The target was a MarR family winged helix-turn-helix transcriptional regulator from Micrococcaceae.

Target sequence: MATPQDRQLVDQWRGIQSTYFRTAAAIDRALESKFSIGLTEFEILDLVAESTDAACRMKQLGERTPMTQSAMSKVVDRLDKAGLISRQSCEDDRRSLFLELTDAGRALHREAAIEHRALLRENLGND

Starting antibody Fv, with heavy (HC) and light (LC) chains each numbered sequentially: VH: EVQLLESGGGLVQPGGSLRLSCAASGFTVNSYIMSWVRQAPGKGLEWVSAIGPGRELTYYADSVKGRFTISRDNSKNTLYLQMNSLRAEDTAVYYCAKHNKITNDFDFWGQGTLVTVSS VL: DIVMTQSPDSLAVSLGERATINCKSSQSLYDDIKPINLLAWYQQKPGQPPKLLIYWASTRASGVPDRFSGSGSGTDFTLTISSLQAEDVAVYYCQQTYTLKLTFGQGTKVEIK

Folding the sequences together gives this model.
């Protein structure tokens, strides 16, 4: 390290990275084991479930996640093929698509969310 | 016209194995969640296992977990149930059922195949 | 697991009379994301596979006669046959679709008195 201040910033940054990767890996492993979906798939389900208007547009979803548009589109495609999300045309804009959970998607989300929030508590509450 | 036809049932001794098949027509098995549901003679319905579109999502009732394996062969449009370590309480008619994609209830059922587990 | 309990276990009803079947779940089946109740009803006639009658607690499946209706919310649900016909002799099952491990009630046998 060039200076003590620079060493502190690097240590802080490495701490953030360690917490993120440890937590993400723990969640991803648990979700894959119990539900055969990864953390990325769950995060999309979770965002769609938060929508107050019963649907979530692809553009709005893209603004709420750090994923690239290409990565997000691939995740949405996998969830659609898995029968967990359906795509709906907008009533007032046929070029826009709403995303809606299927009944199976909501069932999976309810169970997976319990695991997800528990692992967040466990990993973000630790040093 | 949706049709489901189970086969592979029969008489087997405790501890034995059987593989059930469900041939589907009128829809693509890989596009839907599919289930096995069983009914012991004179008893009610018991859900056994489900498999989602794509082979990655499988679910089992606790009574069969570790002993039964659900799978599908997309080239034959056929669902399977591999049953190992069979017990007398596994004696039942086994139905193949198709989930509705939106509501997740069973909109189509096969005629069933009888599995008898007896010494 | 969600336990589904039906009552009565059997029911004898005169032709043209009303039959009522109750189903109770061990936890709420209400989905507040899509405000519906995740309960289905099936009919199984002797020697036949089950047939879907009702989904979302109260929505009739395609081709199901108007005499079949579903009601209830949360943990308490009812299937009603308003005017029993001879072809309605069957065992009726409720099913929850709230969890990934779908569970059925034990069944209610309906017979002609």
């Amino acid at each position: 390290m060039a200076t003590p201040q620079d060493r502190q910033l690097v240590d802080q940054w490495r701490g953030i990275q360690s917490t993120y990767f440890r937590t993400a890996a723990a969640i991803d492993r648990a979700l894959e084991s119990k539900f055969s979906i990864g953390l990325t798939e769950f995060e999309i389900l979770d965002l769609v479930a938060e929508s107050t208007d019963a649907a979530c547009r692809m553009k709005q979803l893209g603004e709420r996640t750090p994923m690239t548009q290409s990565a997000m589109s691939k995740v949405v495609d996998r969830l659609d093929k898995a029968g967990l999300i359906s795509r709906q045309s907008c009533e007032d804009d046929r070029r826009s698509l709403f995303l809606e959970l299927t009944d199976a998607g909501r069932a999976l989300h309810r169970e997976a969310a319990i695991e997800h929030r528990a692992l967040l508590r466990e990993n973000l509450g630790n040093d | 016209e949706v049709q489901l036809l189970e086969s592979g049932g029969g008489l087997v001794q405790p501890g034995g194995s059987l593989r059930l098949s469900c041939a589907a027509s009128g829809f693509t098995v890989n596009s839907y969640i599919m289930s096995w549901v069983r009914q012991a003679p004179g008893k009610g319905l018991e859900w056994v296992s489900a498999i989602g579109p794509g082979r990655e999502l499988t679910y089992y009732a606790d009574s069969v977990k570790g002993r039964f394996t659900i799978s599908r062969d997309n080239s034959k449009n056929t669902l399977y149930l591999q049953m190992n370590s069979l017990r007398a309480e596994d004696t039942a008619v086994y139905y193949c059922a198709k989930h509705n994609k939106i509501t997740n209830d069973f909109d189509f059922w096969g005629q069933g195949t009888l599995v008898t587990v007896s010494s | 697991d969600i336990v589904m309990t039906q009552s009565p276990d059997s029911l004898a009803v005169s032709l043209g009379e009303r039959a009522t079947i109750n189903c109770k779940s061990s936890q709420s089946l209400y989905d507040d994301i899509k405000p519906i109740n995740l309960l289905a009803w099936y009919q199984q006639k002797p020697g036949q596979p089950p047939k879907l009658l009702i989904y979302w607690a109260s929505t009739r499946a395609s081709g199901v006669p108007d005499r079949f209706s579903g009601s209830g919310s949360g943990t308490d649900f009812t299937l009603t046959i308003s005017s029993l016909q001879a072809e309605d002799v069957a065992v009726y099952y409720c099913q929850q679709t709230y969890t990934l491990k779908l569970t059925f009630g034990q069944g209610t046998k309906v017979e002609i008195k």

All structures and binding outcomes here were predicted computationally, and none was measured.

## Round 1: HC I33L and R55I

HC I33L changed a CDR-H1 residue that grazed target A104, and HC R55I replaced a CDR-H2 arginine with no stable target contact. The bottom line on the pair was improved predicted binding, and it became the baseline.

HC L33 still only grazed A104, whereas HC I55 packed against target S36, I37 and A82. That added packing plausibly helped, although the mutations were not tested separately.

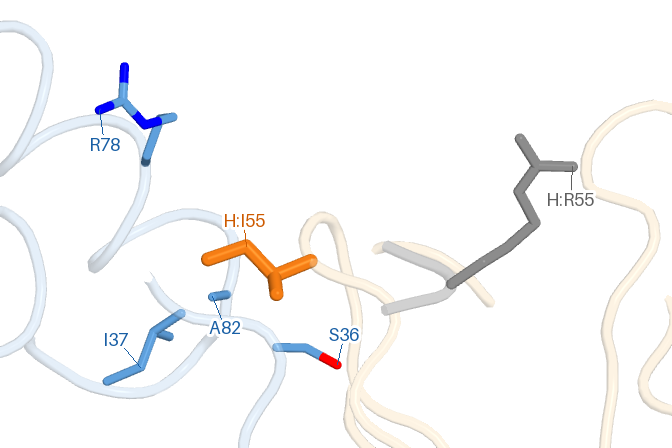
HC R55I near target S36, I37, R78 and A82, with the old binder overlaid on the new pose (old side chain gray, new orange, target blue). The close-ups each come from a single predicted structure, whose polar contacts are dashed; the text counts only contacts that most of the models share.

## Round 2: LC D31E

LC D31E lengthened a CDR-L1 aspartate that formed salt bridges with target R106 and R110. In terms of predicted binding, it was neither a gain nor a loss, and the aspartate stayed.

Glutamate kept the bridge to R110 and rested against R106. Either acid apparently suited this positively charged patch.

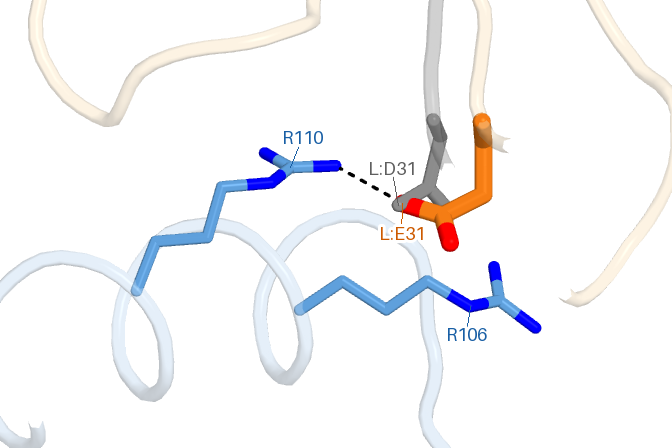
LC D31E beside target R106 and R110.

## Round 3: LC I33Y

LC I33Y replaced a CDR-L1 isoleucine lying against target A49 and R106. Relative to the baseline, it raised predicted affinity and was carried forward.

Tyrosine kept those contacts, reached target E100 and L101, and hydrogen-bonded to the L101 backbone. Its ring probably covered more surface while placing the hydroxyl beside a polar partner.

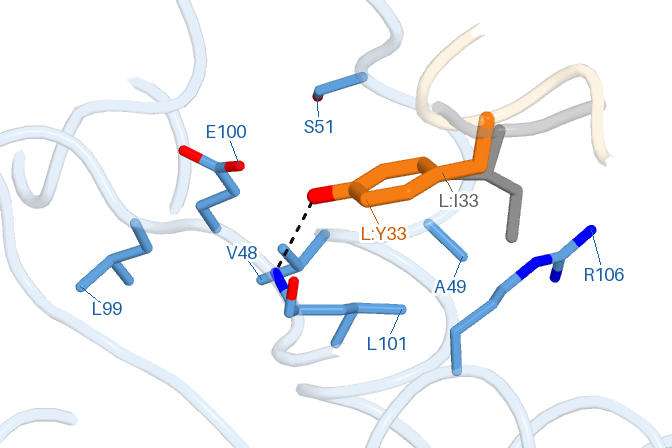
LC I33Y among target A49, E100, L101 and R106.

## Round 4: HC I102V

HC I102V shortened a CDR-H3 residue whose backbone hydrogen-bonded to that of target D103. Modelled engagement of the target waned, so isoleucine was retained.

The backbone bond survived, leaving no clear explanation in the contacts. The extra carbon of isoleucine may have helped support the loop.

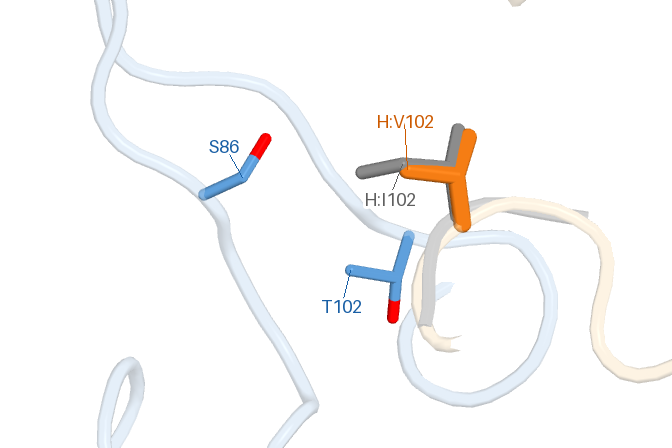
HC I102V near target S86 and T102.

## Round 5: HC L57N and I102K

HC L57N changed a CDR-H2 leucine resting on target F35 and S36, while HC I102K changed the backbone partner of target D103. Computationally, this variant bound less favorably than the baseline and was dropped.

HC N57 only brushed F35 and S36, and HC K102 kept the backbone bond. Weaker hydrophobic packing at HC 57 could explain the decline, but the lysine may also have contributed.

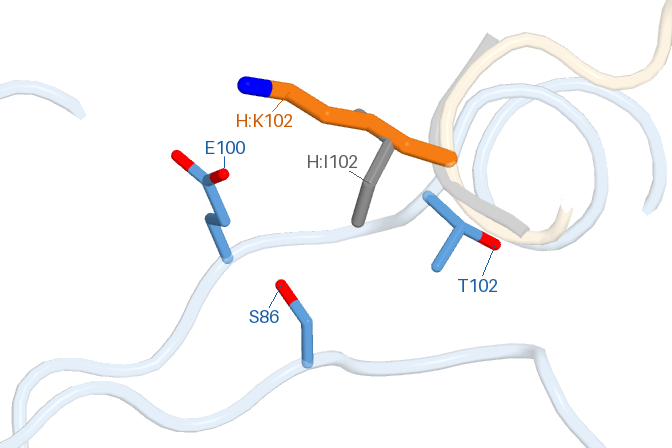
HC I102K near target S86, E100 and T102.

## Round 6: HC K101V

HC K101V removed a CDR-H3 lysine in only glancing contact with target G83 and T102. The bottom line was much poorer predicted binding, and lysine stayed.

Valine made the same faint contacts, so these did not explain the loss. The lysine had bonded to the backbone of target D80 in the round 1 model, suggesting a polar role that a short, nonpolar side chain could not fill.

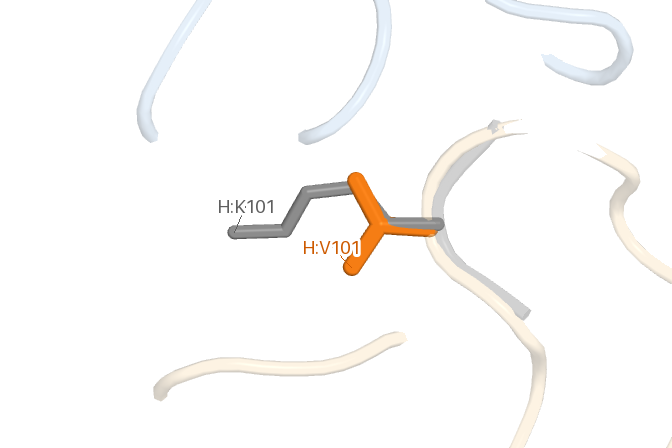
HC K101V, with no target residue close enough to be drawn.

## Round 7: HC I102Y

HC I102Y put an aromatic ring on the residue paired with the backbone of target D103. In terms of predicted binding, it was a large step backward and was discarded.

Tyrosine preserved the bond and added packing against target S86, so an extra contact was no guarantee of improvement. Together with the valine result, this suggested a position sensitive to size and shape.

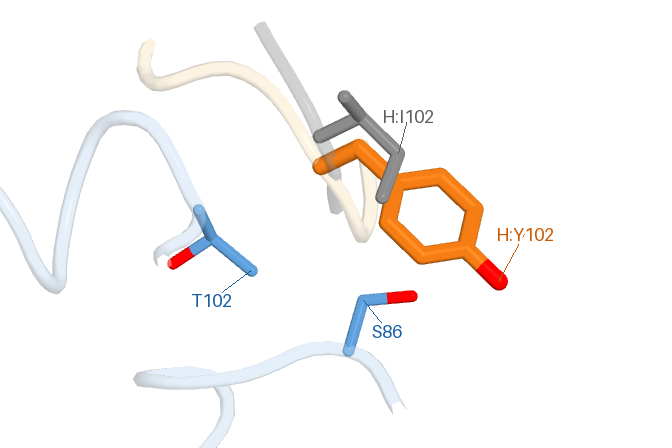
HC I102Y near target S86 and T102.

## Round 8: LC D31L

LC D31L exchanged the aspartate bridging target R106 and R110 for an uncharged residue of similar shape. Against the baseline, it sharply lowered predicted affinity and was not kept.

Leucine still touched R106, but the salt bridges vanished, and nearby LC Y33 lost its hold on target A49 and L101. Since glutamate had been tolerated, negative charge was probably the key property, perhaps also positioning the loop.

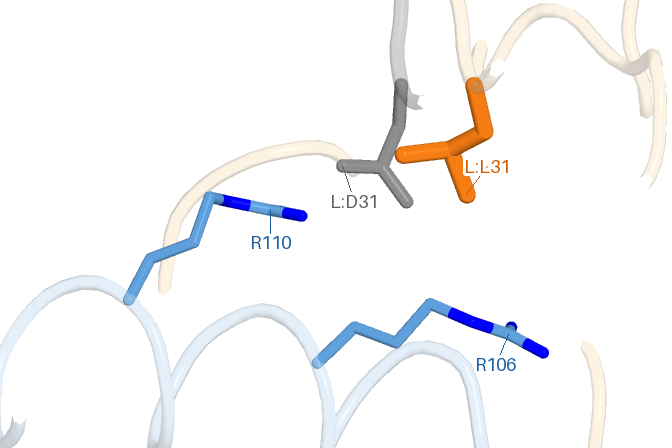
LC D31L beside target R106 and R110.

## Round 9: HC I55R and LC Y33F

HC I55R restored arginine where isoleucine touched target A82. LC Y33F removed the hydroxyl from the tyrosine that bonded to target L101 and lay against A49, E100 and R106. Modelled engagement fell steeply, and the baseline stood.

HC R55 formed salt bridges with target E32 and E41, while LC F33 retained only A49 and R106. The new bridges apparently could not offset the lost packing and hydrogen bond, though each mutation's share remained unknown.

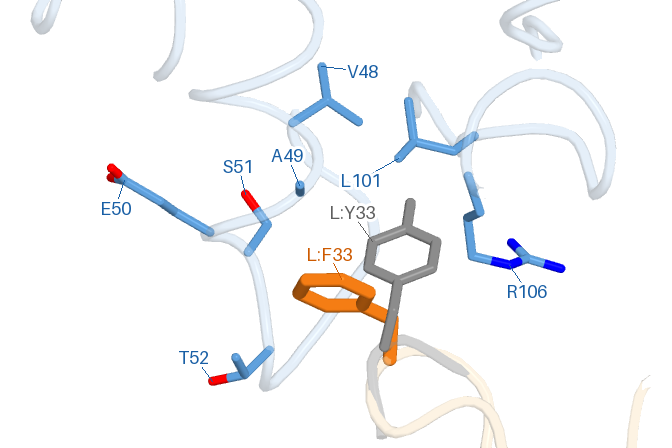
LC Y33F among target A49, L101 and R106.

## Round 10: HC L33S

HC L33S placed a small polar residue where leucine skimmed target A104. Computationally, the variant bound comparably to the baseline, which kept its leucine.

Serine made no lasting target contact. The position seemed to contribute little at this stage, pointing indirectly to HC R55I as the more useful mutation in round 1.

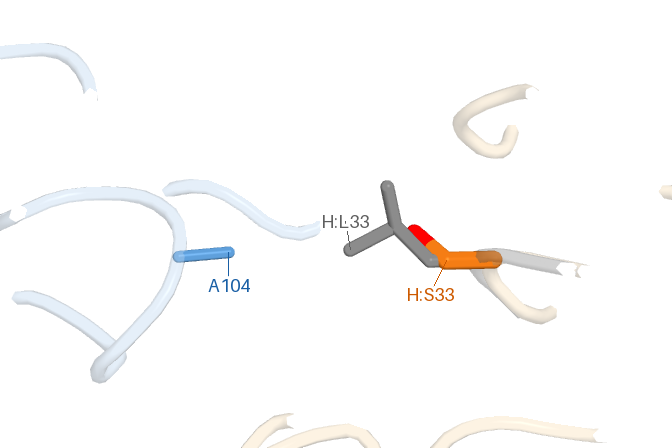
HC L33S near target A104.

## Round 11: LC I36Y

LC I36Y enlarged a CDR-L1 residue that lightly touched target D103. The bottom line was essentially unaffected predicted binding, and the mutation was left behind.

Tyrosine found no consistent partner, and LC L38 stopped packing against D103. These contacts were probably peripheral.

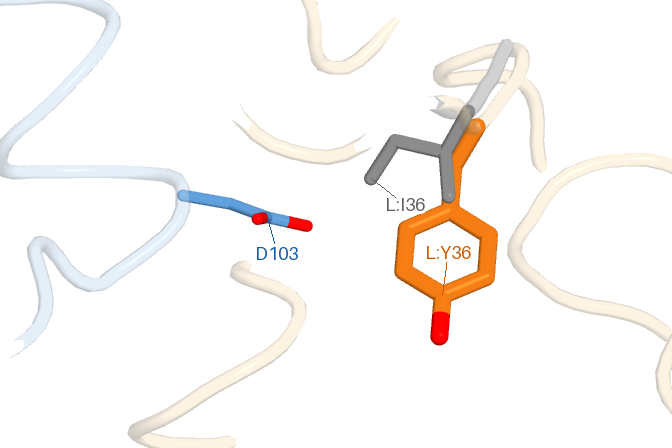
LC I36Y near target D103.

## Round 12: HC G54R and LC L100I

HC G54R replaced a CDR-H2 glycine grazing target K81, and LC L100I changed a CDR-L3 leucine seated on target A107, L108 and E111. For predicted binding, the pair was a major step backward, and neither was adopted.

LC I100 kept the same partners, but HC R54 sat near target R78, and LC Y33 lost its bond to target L101 while gaining one to H109. Repulsion between the arginines was a plausible cause, although lost glycine flexibility or isoleucine's different branching could also have mattered.

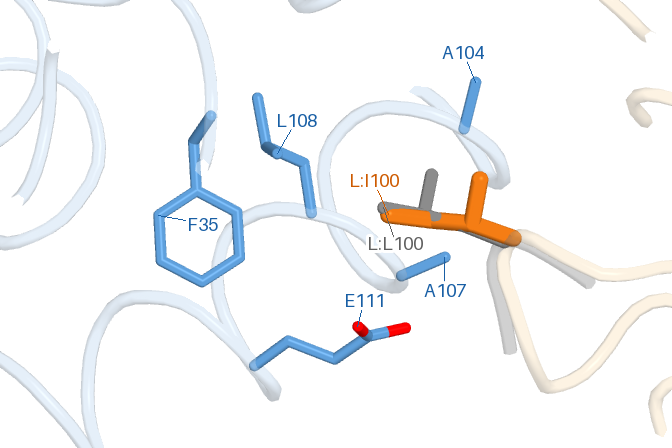
LC L100I among target F35, A107, L108 and E111.

## Round 13: LC Y33R

LC Y33R put a positive charge in place of the tyrosine contacting target A49, E100, L101 and R106. It lowered predicted affinity from the baseline, so tyrosine remained.

Arginine gave up those contacts and lay near target R110, while LC D31 lost its bridge to R106. In this setting, lost packing and charge repulsion probably acted together.

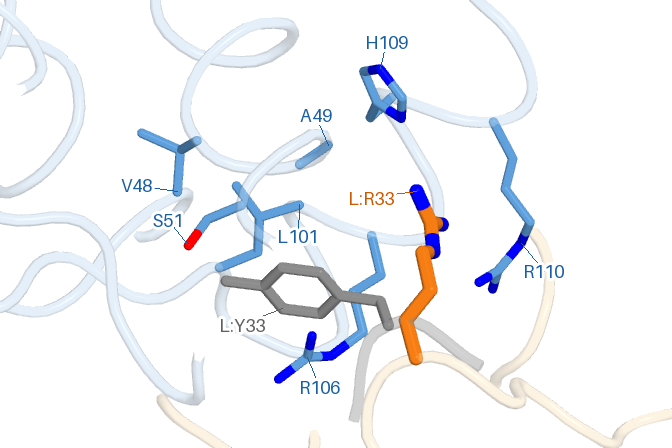
LC Y33R among target A49, L101, R106 and R110.

## Round 14: HC P53Y

HC P53Y replaced a CDR-H2 proline nestled against target K81 and A82. Modelled engagement weakened, and proline was kept.

Tyrosine touched K81 but lost A82. Proline's compact ring may have fitted this helix end better, or held the loop in a useful shape.

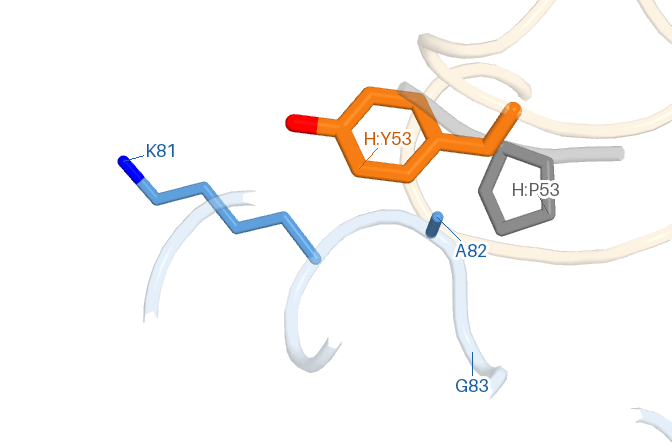
HC P53Y beside target K81, A82 and G83.

## Round 15: HC G52F

HC G52F added a large side chain at a CDR-H2 glycine that had no persistent target contact. Computationally, the variant bound more favorably and became the baseline.

Phenylalanine packed against target L84, while HC L33 settled onto target A104 and HC K101 onto target T102. The ring likely filled unused space beside a hydrophobic residue and tightened the surrounding fit.

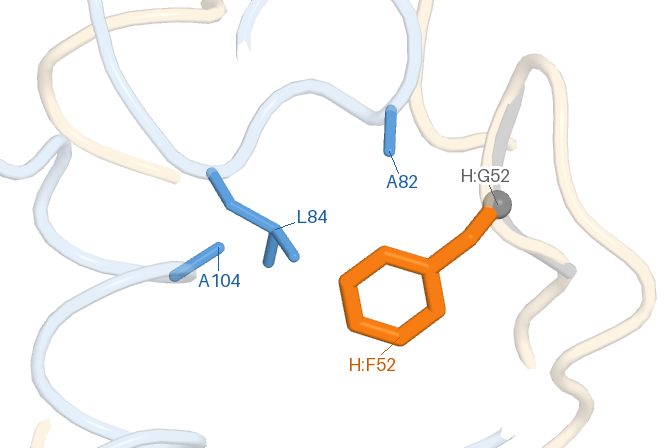
HC G52F near target A82, L84 and A104.

## Round 16: LC D31E and Y33R

LC D31E lengthened the acid bridging target R106 and R110, and LC Y33R replaced the tyrosine on target A49, L101 and R106. In predicted binding, the pair was neither a gain nor a loss, and the baseline was unchanged.

LC E31 bridged R110 and leaned on R106, while LC R33 hydrogen-bonded to the A49 backbone. That alternative placement may explain why arginine was tolerated here, unlike in round 13. Both LC E31 and HC F52 were new since then, so neither alone could be credited.

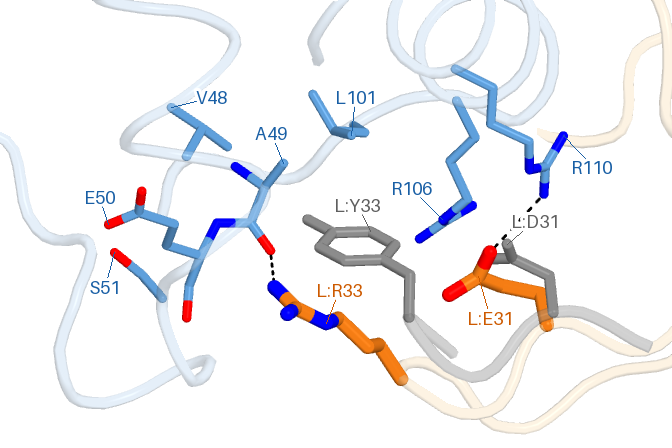
LC Y33R and D31E among target A49, L101, R106 and R110.

## The final design and what the target favors

The best design came from round 15 and carried HC I33L, G52F and R55I with LC I33Y. Its predicted binding was far better than that of the starting antibody, and its interface was modelled with confidence.

Final sequence: VH: EVQLLESGGGLVQPGGSLRLSCAASGFTVNSYLMSWVRQAPGKGLEWVSAIFPGIELTYYADSVKGRFTISRDNSKNTLYLQMNSLRAEDTAVYYCAKHNKITNDFDFWGQGTLVTVSS VL: DIVMTQSPDSLAVSLGERATINCKSSQSLYDDYKPINLLAWYQQKPGQPPKLLIYWASTRASGVPDRFSGSGSGTDFTLTISSLQAEDVAVYYCQQTYTLKLTFGQGTKVEIK

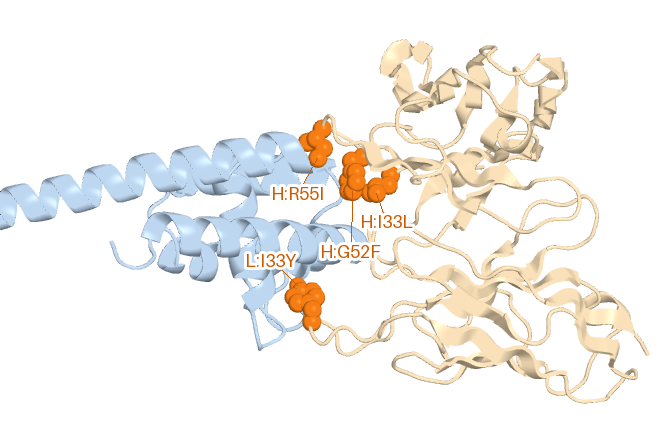
The final complex, with the target pale blue, the binder pale orange and side chains that differ from the start as orange spheres.

On the light chain, the predictions favored an acid at LC 31, facing target R106 and R110, and tyrosine at LC 33, combining packing with a bond to the target L101 backbone. In the final model, LC D32 also bridged to R106, LC K34 and W56 made polar contacts with target D103, and LC Y98 and L100 lay along the target helix bearing A107, L108 and R110.

On the heavy chain, they favored a largely nonpolar CDR-H2 face: phenylalanine at HC 52 against target L84, proline at HC 53 against A82 and, on the weaker evidence of paired mutations, isoleucine at HC 55 on A82 and leucine at HC 57 on F35. CDR-H3 did best with lysine at HC 101, which ended up salt-bridged to target D80, and isoleucine at HC 102, paired through its backbone with target D103.

The predictions argued against removing the charge at LC 31 or HC 101, resizing HC 102, or putting a bulky ring at HC 53. They also suggested avoiding arginine wherever it would end up beside target R78 or R110.